# Designing an antibody Fv against ribosomal protein bS6

The target is bacterial small ribosomal subunit protein bS6: MVSERASKQASKVEDVQLRDYELVVITSPEVEDEKLETTIDNISQFITEKGGIISSVERWGKRRLAYPIKHFMEGSYVLTLFKLKPTLSKELEARLQISEEVLRHLLIKMSS

The starting Fv, numbered sequentially along each chain, is: VH: QVQLVQSGAEVKKPGASVKVSCKASGYTFTDYPINWVRQATGQGLEWMGWITTRYGNTGYAQKFQGRVTMTRNTSISTAYMELSSLRSEDTAVYYCARGLTPLIYTGFDYWGQGTTVTVSS VL: QSVLTQPPSVSAAPGQKVTISCSGSSSNIGTEYVSWYQQLPGTAPKLLIYDNNKRASGIPDRFSGSKSGTSATLGITGLQTGDEADYYCGTLEYSDTLYVVFGGGTKLTVL

Structure prediction before any mutation:
């Protein structure tokens, strides 16, 4: 709670270049809970170390997929709301593509 | 104990291909990407690329794009690097190394013993 | 020519301290974590330092790392003859794709 407000204050100082994003990350059932938490922390760390601001991280748990992805019928969903410079969004996606834990991601630039 | 064991030395002619294997043990193979790094005699380390072992995604250094192919077989915990159109400048020791994470770079904590590839006419 | 610049060699007497520099840019060291590797003659590299300043498992505390701006430094105190090796810095860089870059290496001689 307090750290989220501090992050929002820092974002306001640099807001000219920041945009709002929503990231959905799906991990496969093979990923243990400890590894999932590490993955969440690493995503958040990338965002904050590159000058972004985390608004929220929501763990939605295991859900059935609408269609199989790489033969998995279910996955664990994590939603991150954040601010980041648009030029860094492509780098974030490149890093997610090579992550061992991420089955699929969806990054949406929010209208503001 | 984490161990990466590579295939033996290779002697090749210019224009040929070489495929080096890297068998992992002592950890969950699909939790860590494998990187390939080479070193010519008396020279520095040169990163070639990586492969994610769970899903098989790859990233190659631009210098090797089009000549290198990295693959893996998860059923035997083995990664492979194939380099084609070999030149004498490709003579080097080739290492596989376990990466920690590409999201936040943390380095390569375990290395294979190296595979000497000699390219000579 | 390496993206990361290291001195080609350094030397010091047993028991002394030495530092090895690694100079990069805002696109690598300036925004990314640095790792350091020791390569003893005839062997594979061994991870010494990761995340700028964290020691790998089994590495004695006389090895240390730091980063300031676009430069990183490996420090070695209480030098021993067994520390004679080549030392490399490494980090991640993003331009159009992600890739790993290494320094050119520094040969440490213990006199």
């Amino acid at each position: 709670m307090v750290s989220e407000r501090a992050s929002k204050q820092a974002s306001k100082v640099e807001d000219v270049q920041l945009r709002d994003y929503e990231l959905v990350v799906i991990t496969s059932p093979e990923v243990e809970d400890e590894k999932l938490e590490t993955t969440i922390d690493n995503i958040s760390q990338f965002i904050t170390e590159k000058g972004g601001i985390i608004s929220s991280v929501e763990r939605w748990g295991k859900r059935r997929l609408a269609y199989p992805i790489k033969h998995f019928m279910e996955g664990s969903y994590v939603l991150t709301l954040f601010k980041l410079k648009p030029t860094l969004s492509k780098e974030l996606e490149a890093r997610l593509q090579i992550s061992e834990e991420v089955l699929r991601h969806l990054l949406i630039k929010m209208s503001s | 104990q984490v161990q990466l064991v590579q295939s033996g030395a290779e002697v090749k002619k210019p224009g040929a291909s070489v495929k080096v294997s890297c068998k992992a043990s002592g950890y969950t193979f699909t939790d860590y990407p494998i990187n390939w790094v080479r070193q010519a005699t008396g020279q520095g380390l040169e990163w070639m690329g990586w492969i994610t072992t769970r899903y098989g995604n790859t990233g190659y250094a631009q210098k090797f794009q089009g000549r290198v192919t990295m693959t893996r077989n998860t059923s035997i915990s083995t990664a492979y690097m194939e380099l084609s159109s070999l030149r004498s400048e490709d003579t080097a020791v080739y290492y596989c190394a376990r990466g920690l994470t590409p999201l936040i770079y943390t380095g390569f904590d375990y290395w294979g013993q190296g595979t000497t590839v000699t390219v000579s006419s | 020519q390496s993206v990361l610049t290291q001195p080609p060699s350094v030397s010091a007497a047993p028991g002394q301290k030495v530092t090895i520099s690694c100079s990069g840019s805002s696109s690598n060291i300036g925004t990314e974590y640095v790792s350091w590797y020791q390569q003893l003659p005839g062997t594979a590299p061994k991870l010494l330092i990761y995340d700028n300043n964290k020691r790998a498992s089994g590495i004695p505390d006389r090895f240390s790392g730091s980063k300031s701006g676009t430069s990183a430094t490996l420090g070695i105190t209480g030098l021993q003859t067994g520390d004679e090796a080549d030392y490399y810095c490494g980090t991640l860089e993003y331009s159009d794709t992600l890739y790993v870059v290494f320094g050119g290496g520094t040969k440490l001689t213990v006199l």

The structures and binding effects described here are a prediction model's estimates, presumably sensible but not measured.

## The heavy-chain loops

Problem 1. What does heavy-chain T101Y, in CDR-H3, do to the starting design?

Solution. It ranks worse. The threonine only grazes target N42, yet with tyrosine the Fv has no reliable predicted placement. So faint a contact does not explain the loss.

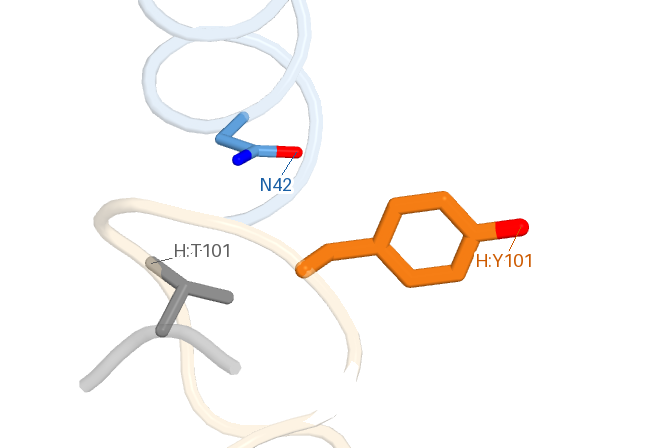
Heavy-chain T101Y is overlaid on the earlier pose near target N42, with the old side chain gray, the new one orange and the target's residues blue. Only one of the repeated predictions is pictured each time, with dashes for its possible hydrogen bonds; the text goes by what most predictions agree on, which may be fewer bonds.

Problem 2. How does heavy-chain T52K, in CDR-H2, compare with the start?

Solution. Predicted binding is far weaker. The threonine rests against target I98 and E100, whereas the lysine variant cannot be placed with confidence. A positive charge beside glutamate looks attractive, but the site probably lacks room for a long side chain.

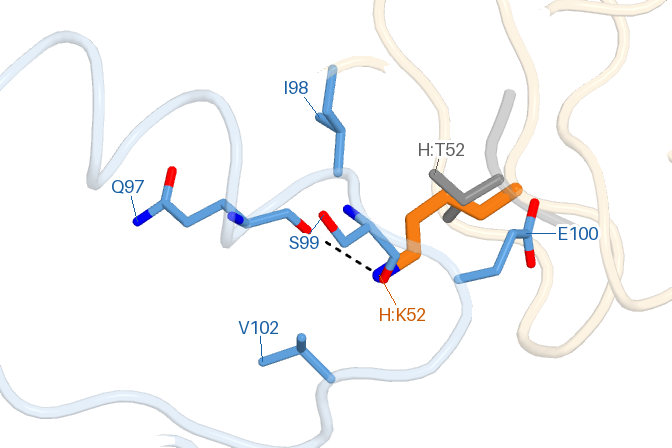
Heavy-chain T52K is shown with target Q97, I98, S99, E100 and V102.

Problem 3. What follows from heavy-chain W50F/R54N, both in CDR-H2?

Solution. The pair ranks far worse. In the start, heavy-chain W50 lies against target I98, while heavy-chain R54 forms a salt bridge with target E30 and hydrogen bonds with target E100. The variant's pose is uncertain. A smaller ring may cover less hydrophobic surface, and asparagine cannot form a salt bridge, but this step does not separate the effects.

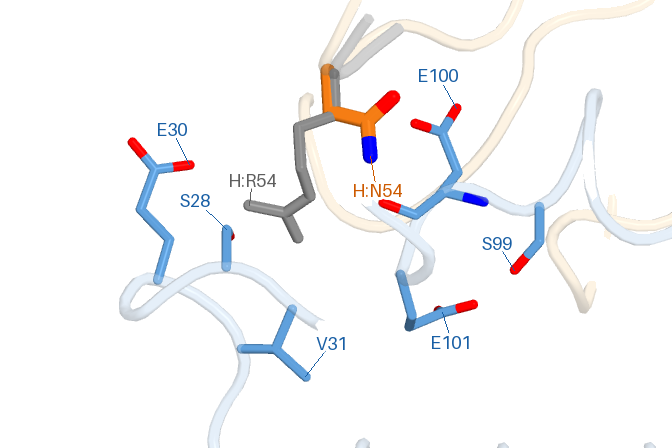
Heavy-chain R54N is overlaid on the earlier pose, near target S28, E30 and E100.

Problem 4. How does heavy-chain T53P/P102Y, spanning CDR-H2 and CDR-H3, fare?

Solution. It also ranks far worse, with no dependable pose. Heavy-chain T53 hydrogen-bonds to target E100 through both backbone and side chain, and heavy-chain P102 sits against target I98. Proline has neither a backbone NH nor a hydroxyl to offer, and tyrosine may crowd the isoleucine. Either mutation could be responsible.

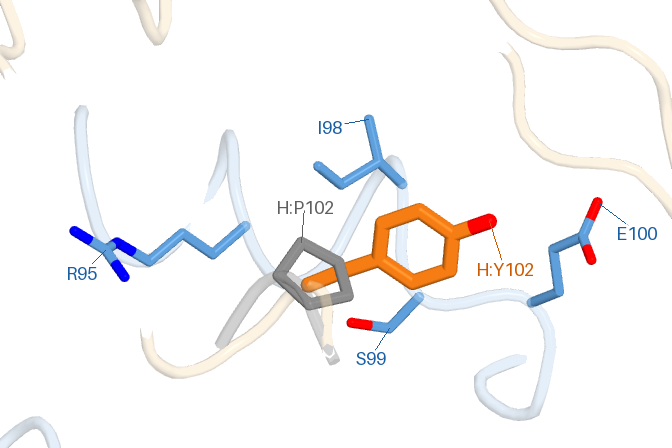
Heavy-chain P102Y appears beside target R95, I98, S99 and E100.

## Along the target's helices

Problem 5. What is the effect of heavy-chain I104L in CDR-H3?

Solution. Predicted binding becomes far weaker. The isoleucine fits against target N42, Q45 and F46, along one face of a helix, and the leucine variant has no trustworthy placement. The side chains are isomers, so the position of the branch seems to matter beyond hydrophobicity alone.

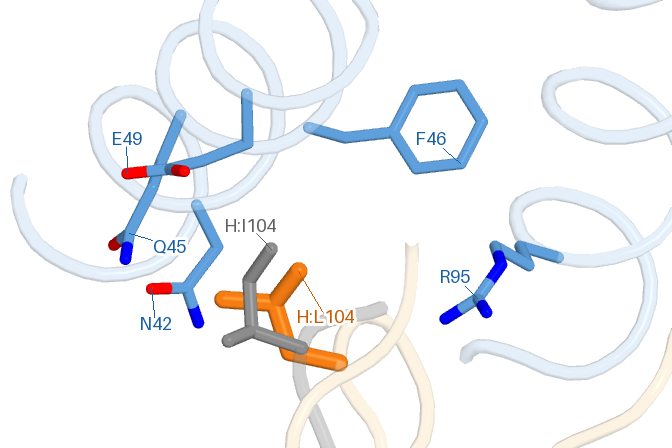
Heavy-chain I104L is drawn with target N42, Q45, F46, E49 and R95.

Problem 6. Where does light-chain Y94R, in CDR-L3, rank?

Solution. It ranks far worse, leaving the start as the running best. The tyrosine leans on target E91. Arginine could in principle pair with that glutamate, but no convincing complex emerges. The ring's packing may matter more, and nearby target K90 and R95 may disfavor another positive charge.

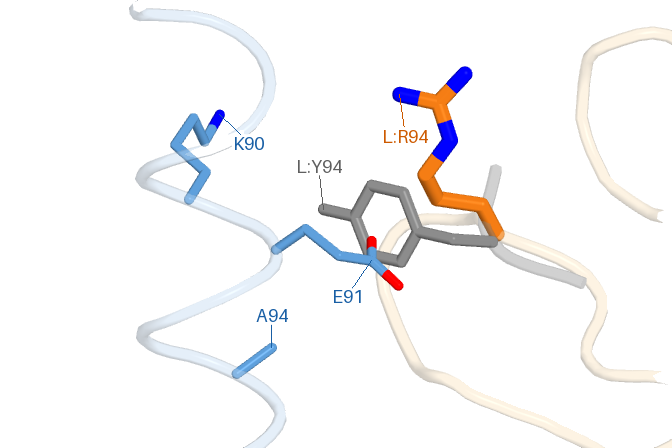
Light-chain Y94R is shown near target K90, E91 and A94.

## CDR-H2 and neighboring CDR-H3

Problem 7. What happens with heavy-chain Y55K in CDR-H2?

Solution. It ranks better and becomes the running best. The tyrosine lies against target K70 and the stretch from E100 to L103. The lysine still touches target K70, adds a hydrogen bond to it from its own backbone, and hydrogen-bonds to the backbone of target L96, Q97, S99 and V102.

A target helix ends here, and such ends expose carbonyl oxygens that suit an ammonium group. This capping plausibly explains the gain, which comes even though heavy-chain D31 stops packing against target K35.

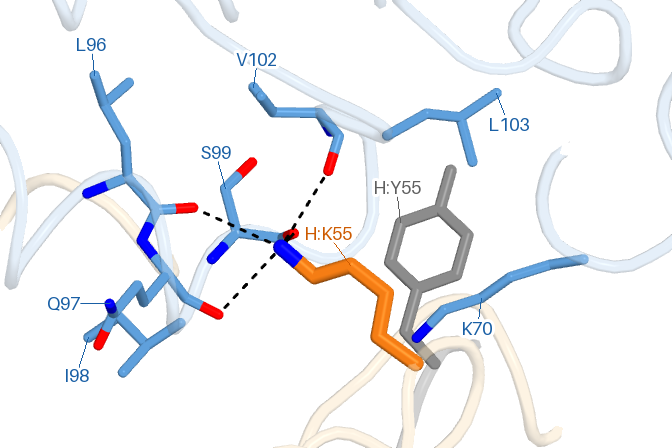
Heavy-chain Y55K appears among target K70, L96, Q97, S99 and V102.

Problem 8. With heavy-chain Y55K carried forward, what does heavy-chain T101Y do?

Solution. The ranking is essentially unchanged, and the mutation is not kept. The threonine's glancing touch on target N42 gives way to a tyrosine with no consistent target partner. Since the same mutation hurts in step 1, its effect appears to depend on the rest of the interface.

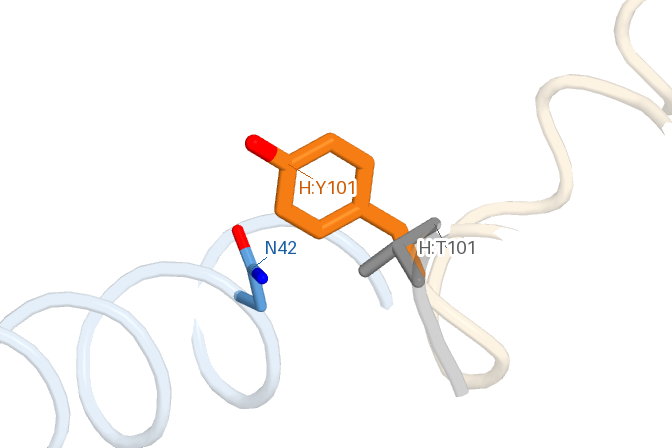
Heavy-chain T101Y is drawn beside target N42.

Problem 9. How does the running best respond to heavy-chain R54N alone?

Solution. Predicted binding is weaker. Asparagine keeps the hydrogen bond from its own backbone to target E100. It loses the salt bridge to target E30, the packing against target E100 and the side-chain bond to that residue's backbone. Arginine's reach and charge probably both contribute.

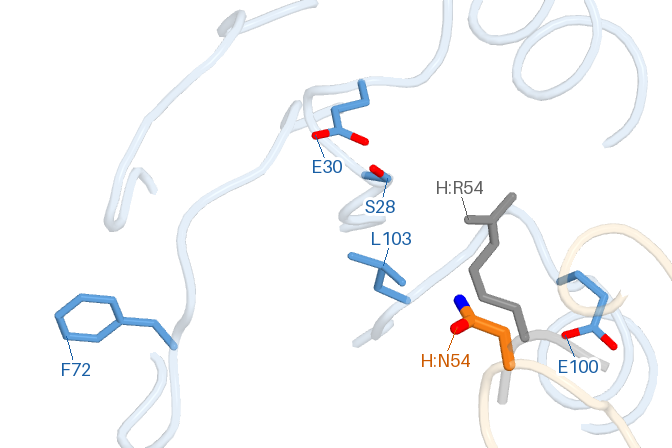
Heavy-chain R54N is shown with target S28, E30, F72, E100 and L103.

Problem 10. What comes of heavy-chain T52H?

Solution. The design ranks far worse. Threonine nestles against target I98 and E100, while histidine leaves the pose unresolved. As with lysine, excess bulk is a likely cause.

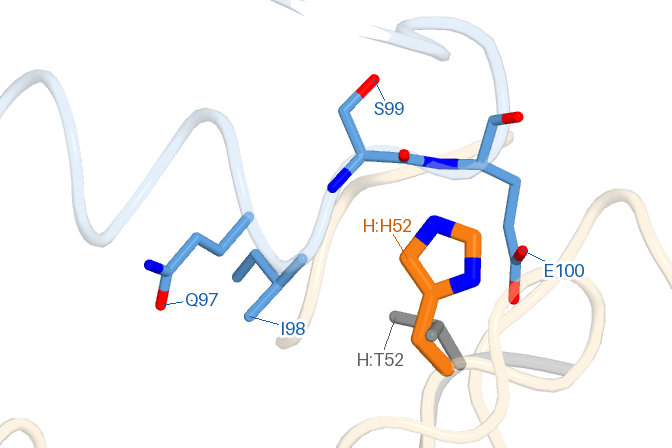
Heavy-chain T52H is overlaid on the earlier pose beside target Q97, I98, S99 and E100.

Problem 11. How does heavy-chain T52I compare with the running best?

Solution. Predicted binding is far weaker here too, and the placement is unreliable. Isoleucine keeps threonine's beta branch, but is larger and lacks its hydroxyl. Together, the substitutions suggest that the space by target I98 and E100 suits a small residue, perhaps a polar one.

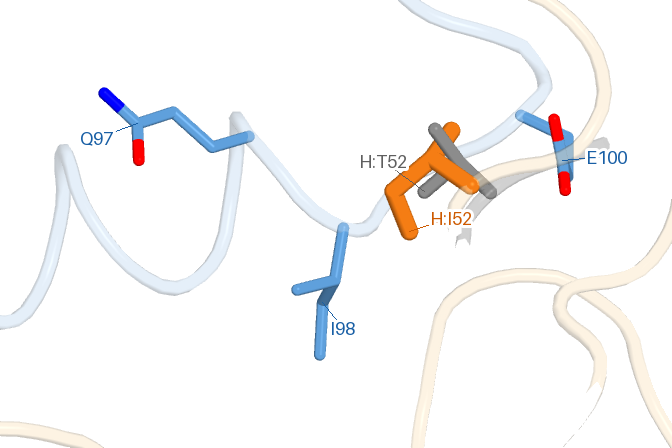
Heavy-chain T52I is overlaid on the earlier pose near target Q97, I98 and E100.

## CDR-H3 and the other heavy-chain loops

Problem 12. What does heavy-chain G99M/T101Y, in CDR-H3, do?

Solution. The pair ranks better and joins heavy-chain Y55K in the running best. Glycine has no consistent target contact, whereas methionine brushes target I98. The tyrosine now packs against target T38, replacing threonine's faint touch on target N42.

Elsewhere, heavy-chain P33 gains packing against target I98, and light-chain T31 gains a hydrogen bond to target K50. Heavy-chain D31 trades its salt bridge with target K35 for packing.

Tyrosine alone is neutral in step 8, so adding methionine makes the difference, perhaps by shaping the loop so the ring reaches the target. Whether methionine would help without tyrosine is untested.

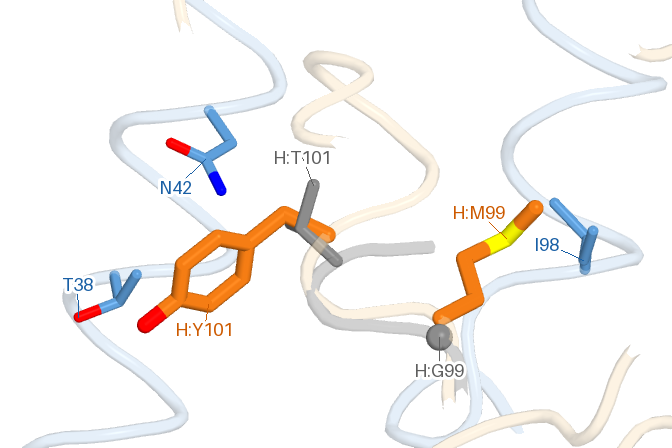
Heavy-chain G99M/T101Y is shown with target T38, N42 and I98.

Problem 13. How does heavy-chain T52I/I104L fare on this running best?

Solution. It ranks far worse, and the Fv adopts a different pose. Heavy-chain residue 52 moves from target I98 and E100 to target Y67. Heavy-chain residue 104 leaves target N42, Q45 and F46 for target W60, R63 and Y77, with a backbone hydrogen bond to the last. Each mutation is harmful alone in earlier steps, so the new contacts probably reflect loss of the original fit.

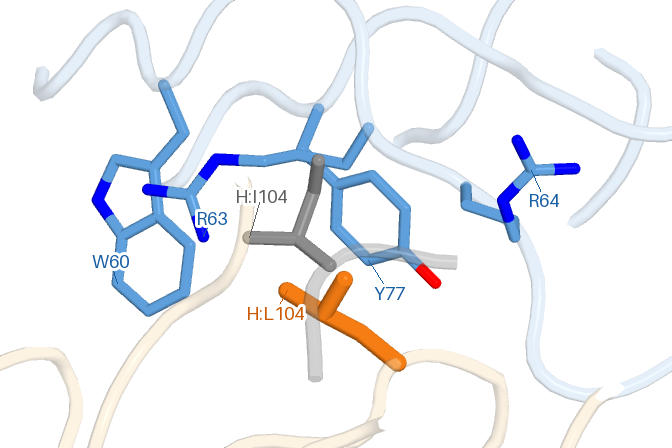
Heavy-chain I104L is drawn near target W60, R63, R64 and Y77, with the old binder overlaid on the new pose.

Problem 14. What is the effect of heavy-chain L103Y in CDR-H3?

Solution. Predicted binding weakens. The leucine bridges two helices, touching target N42, I43, R95 and L96, and its backbone hydrogen-bonds to target R95. Tyrosine retains only the packing against target N42.

The losses spread: heavy-chain P33 leaves target I98, and heavy-chain R54 and P102 lose hydrogen bonds to target S28 and R95, respectively. The larger, rigid ring probably cannot seat as deeply.

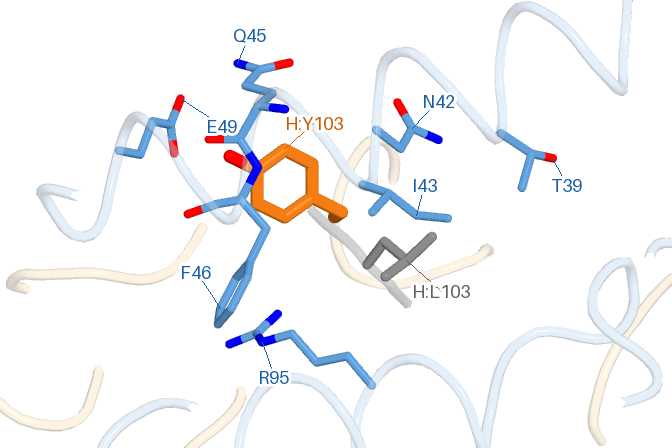
Heavy-chain L103Y appears among target T39, N42, I43, F46 and R95.

Problem 15. Where does heavy-chain Y32R/P33D, in CDR-H1, rank?

Solution. It ranks worse, and the pose changes. The tyrosine only skims target K35 and E100, while the proline packs against target I98 and E100. In the new pose, arginine forms a salt bridge with target E22 and aspartate finds no lasting partner. An acid beside target E100 may be unfavorable, but neither mutation is tested separately.

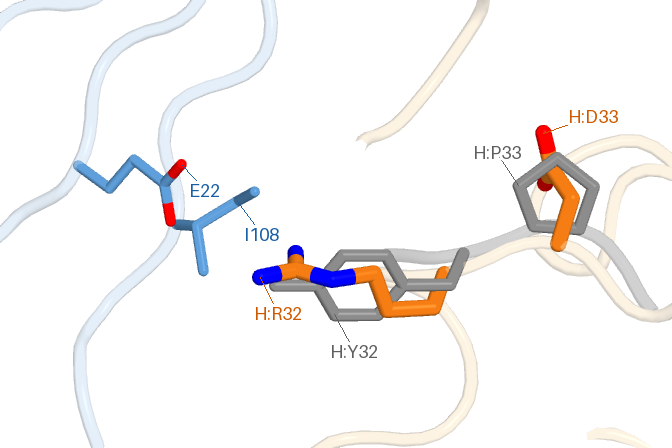
Heavy-chain Y32R/P33D is shown with target E22 and I108, with the old binder overlaid on the new pose.

## The whole interface

The overall best design carries heavy-chain Y55K/G99M/T101Y. It ranks far better than the start, and its interface is predicted with confidence.

Its sequence is: VH: QVQLVQSGAEVKKPGASVKVSCKASGYTFTDYPINWVRQATGQGLEWMGWITTRKGNTGYAQKFQGRVTMTRNTSISTAYMELSSLRSEDTAVYYCARMLYPLIYTGFDYWGQGTTVTVSS VL: QSVLTQPPSVSAAPGQKVTISCSGSSSNIGTEYVSWYQQLPGTAPKLLIYDNNKRASGIPDRFSGSKSGTSATLGITGLQTGDEADYYCGTLEYSDTLYVVFGGGTKLTVL

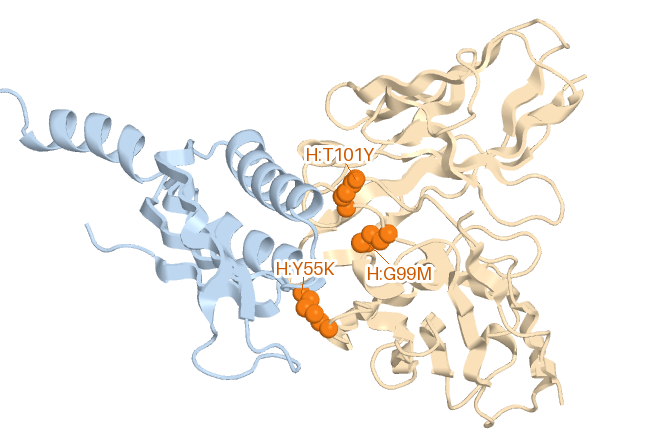
The final complex has the target in pale blue and the binder in pale orange, with heavy-chain Y55K/G99M/T101Y as orange spheres.

The predictions favor a close fit around target I98 and E100. Heavy-chain P33, W50 and P102 supply packing, with small threonines at heavy-chain 52 and 53. Long, positive side chains suit heavy-chain 54, where arginine reaches target E30, and heavy-chain 55, where lysine meets the backbone at the helix end.

Along the helices, they favor branched aliphatic residues, specifically heavy-chain L103 and I104, supported by heavy-chain M99 and Y101 together. Light-chain Y94 and L98 add packing, while light-chain T31, E32 and Y33 make polar contacts among target Q45, E49, K50 and R95. Of these light-chain positions, only 94 is tested.

The predictions disfavor larger residues at heavy-chain 52, asparagine at heavy-chain 54, tyrosine at heavy-chain 103, leucine at heavy-chain 104 and arginine at light-chain 94. A nearby opposite charge is not enough to justify a mutation: this target appears to reward charge only where the side chain also fits.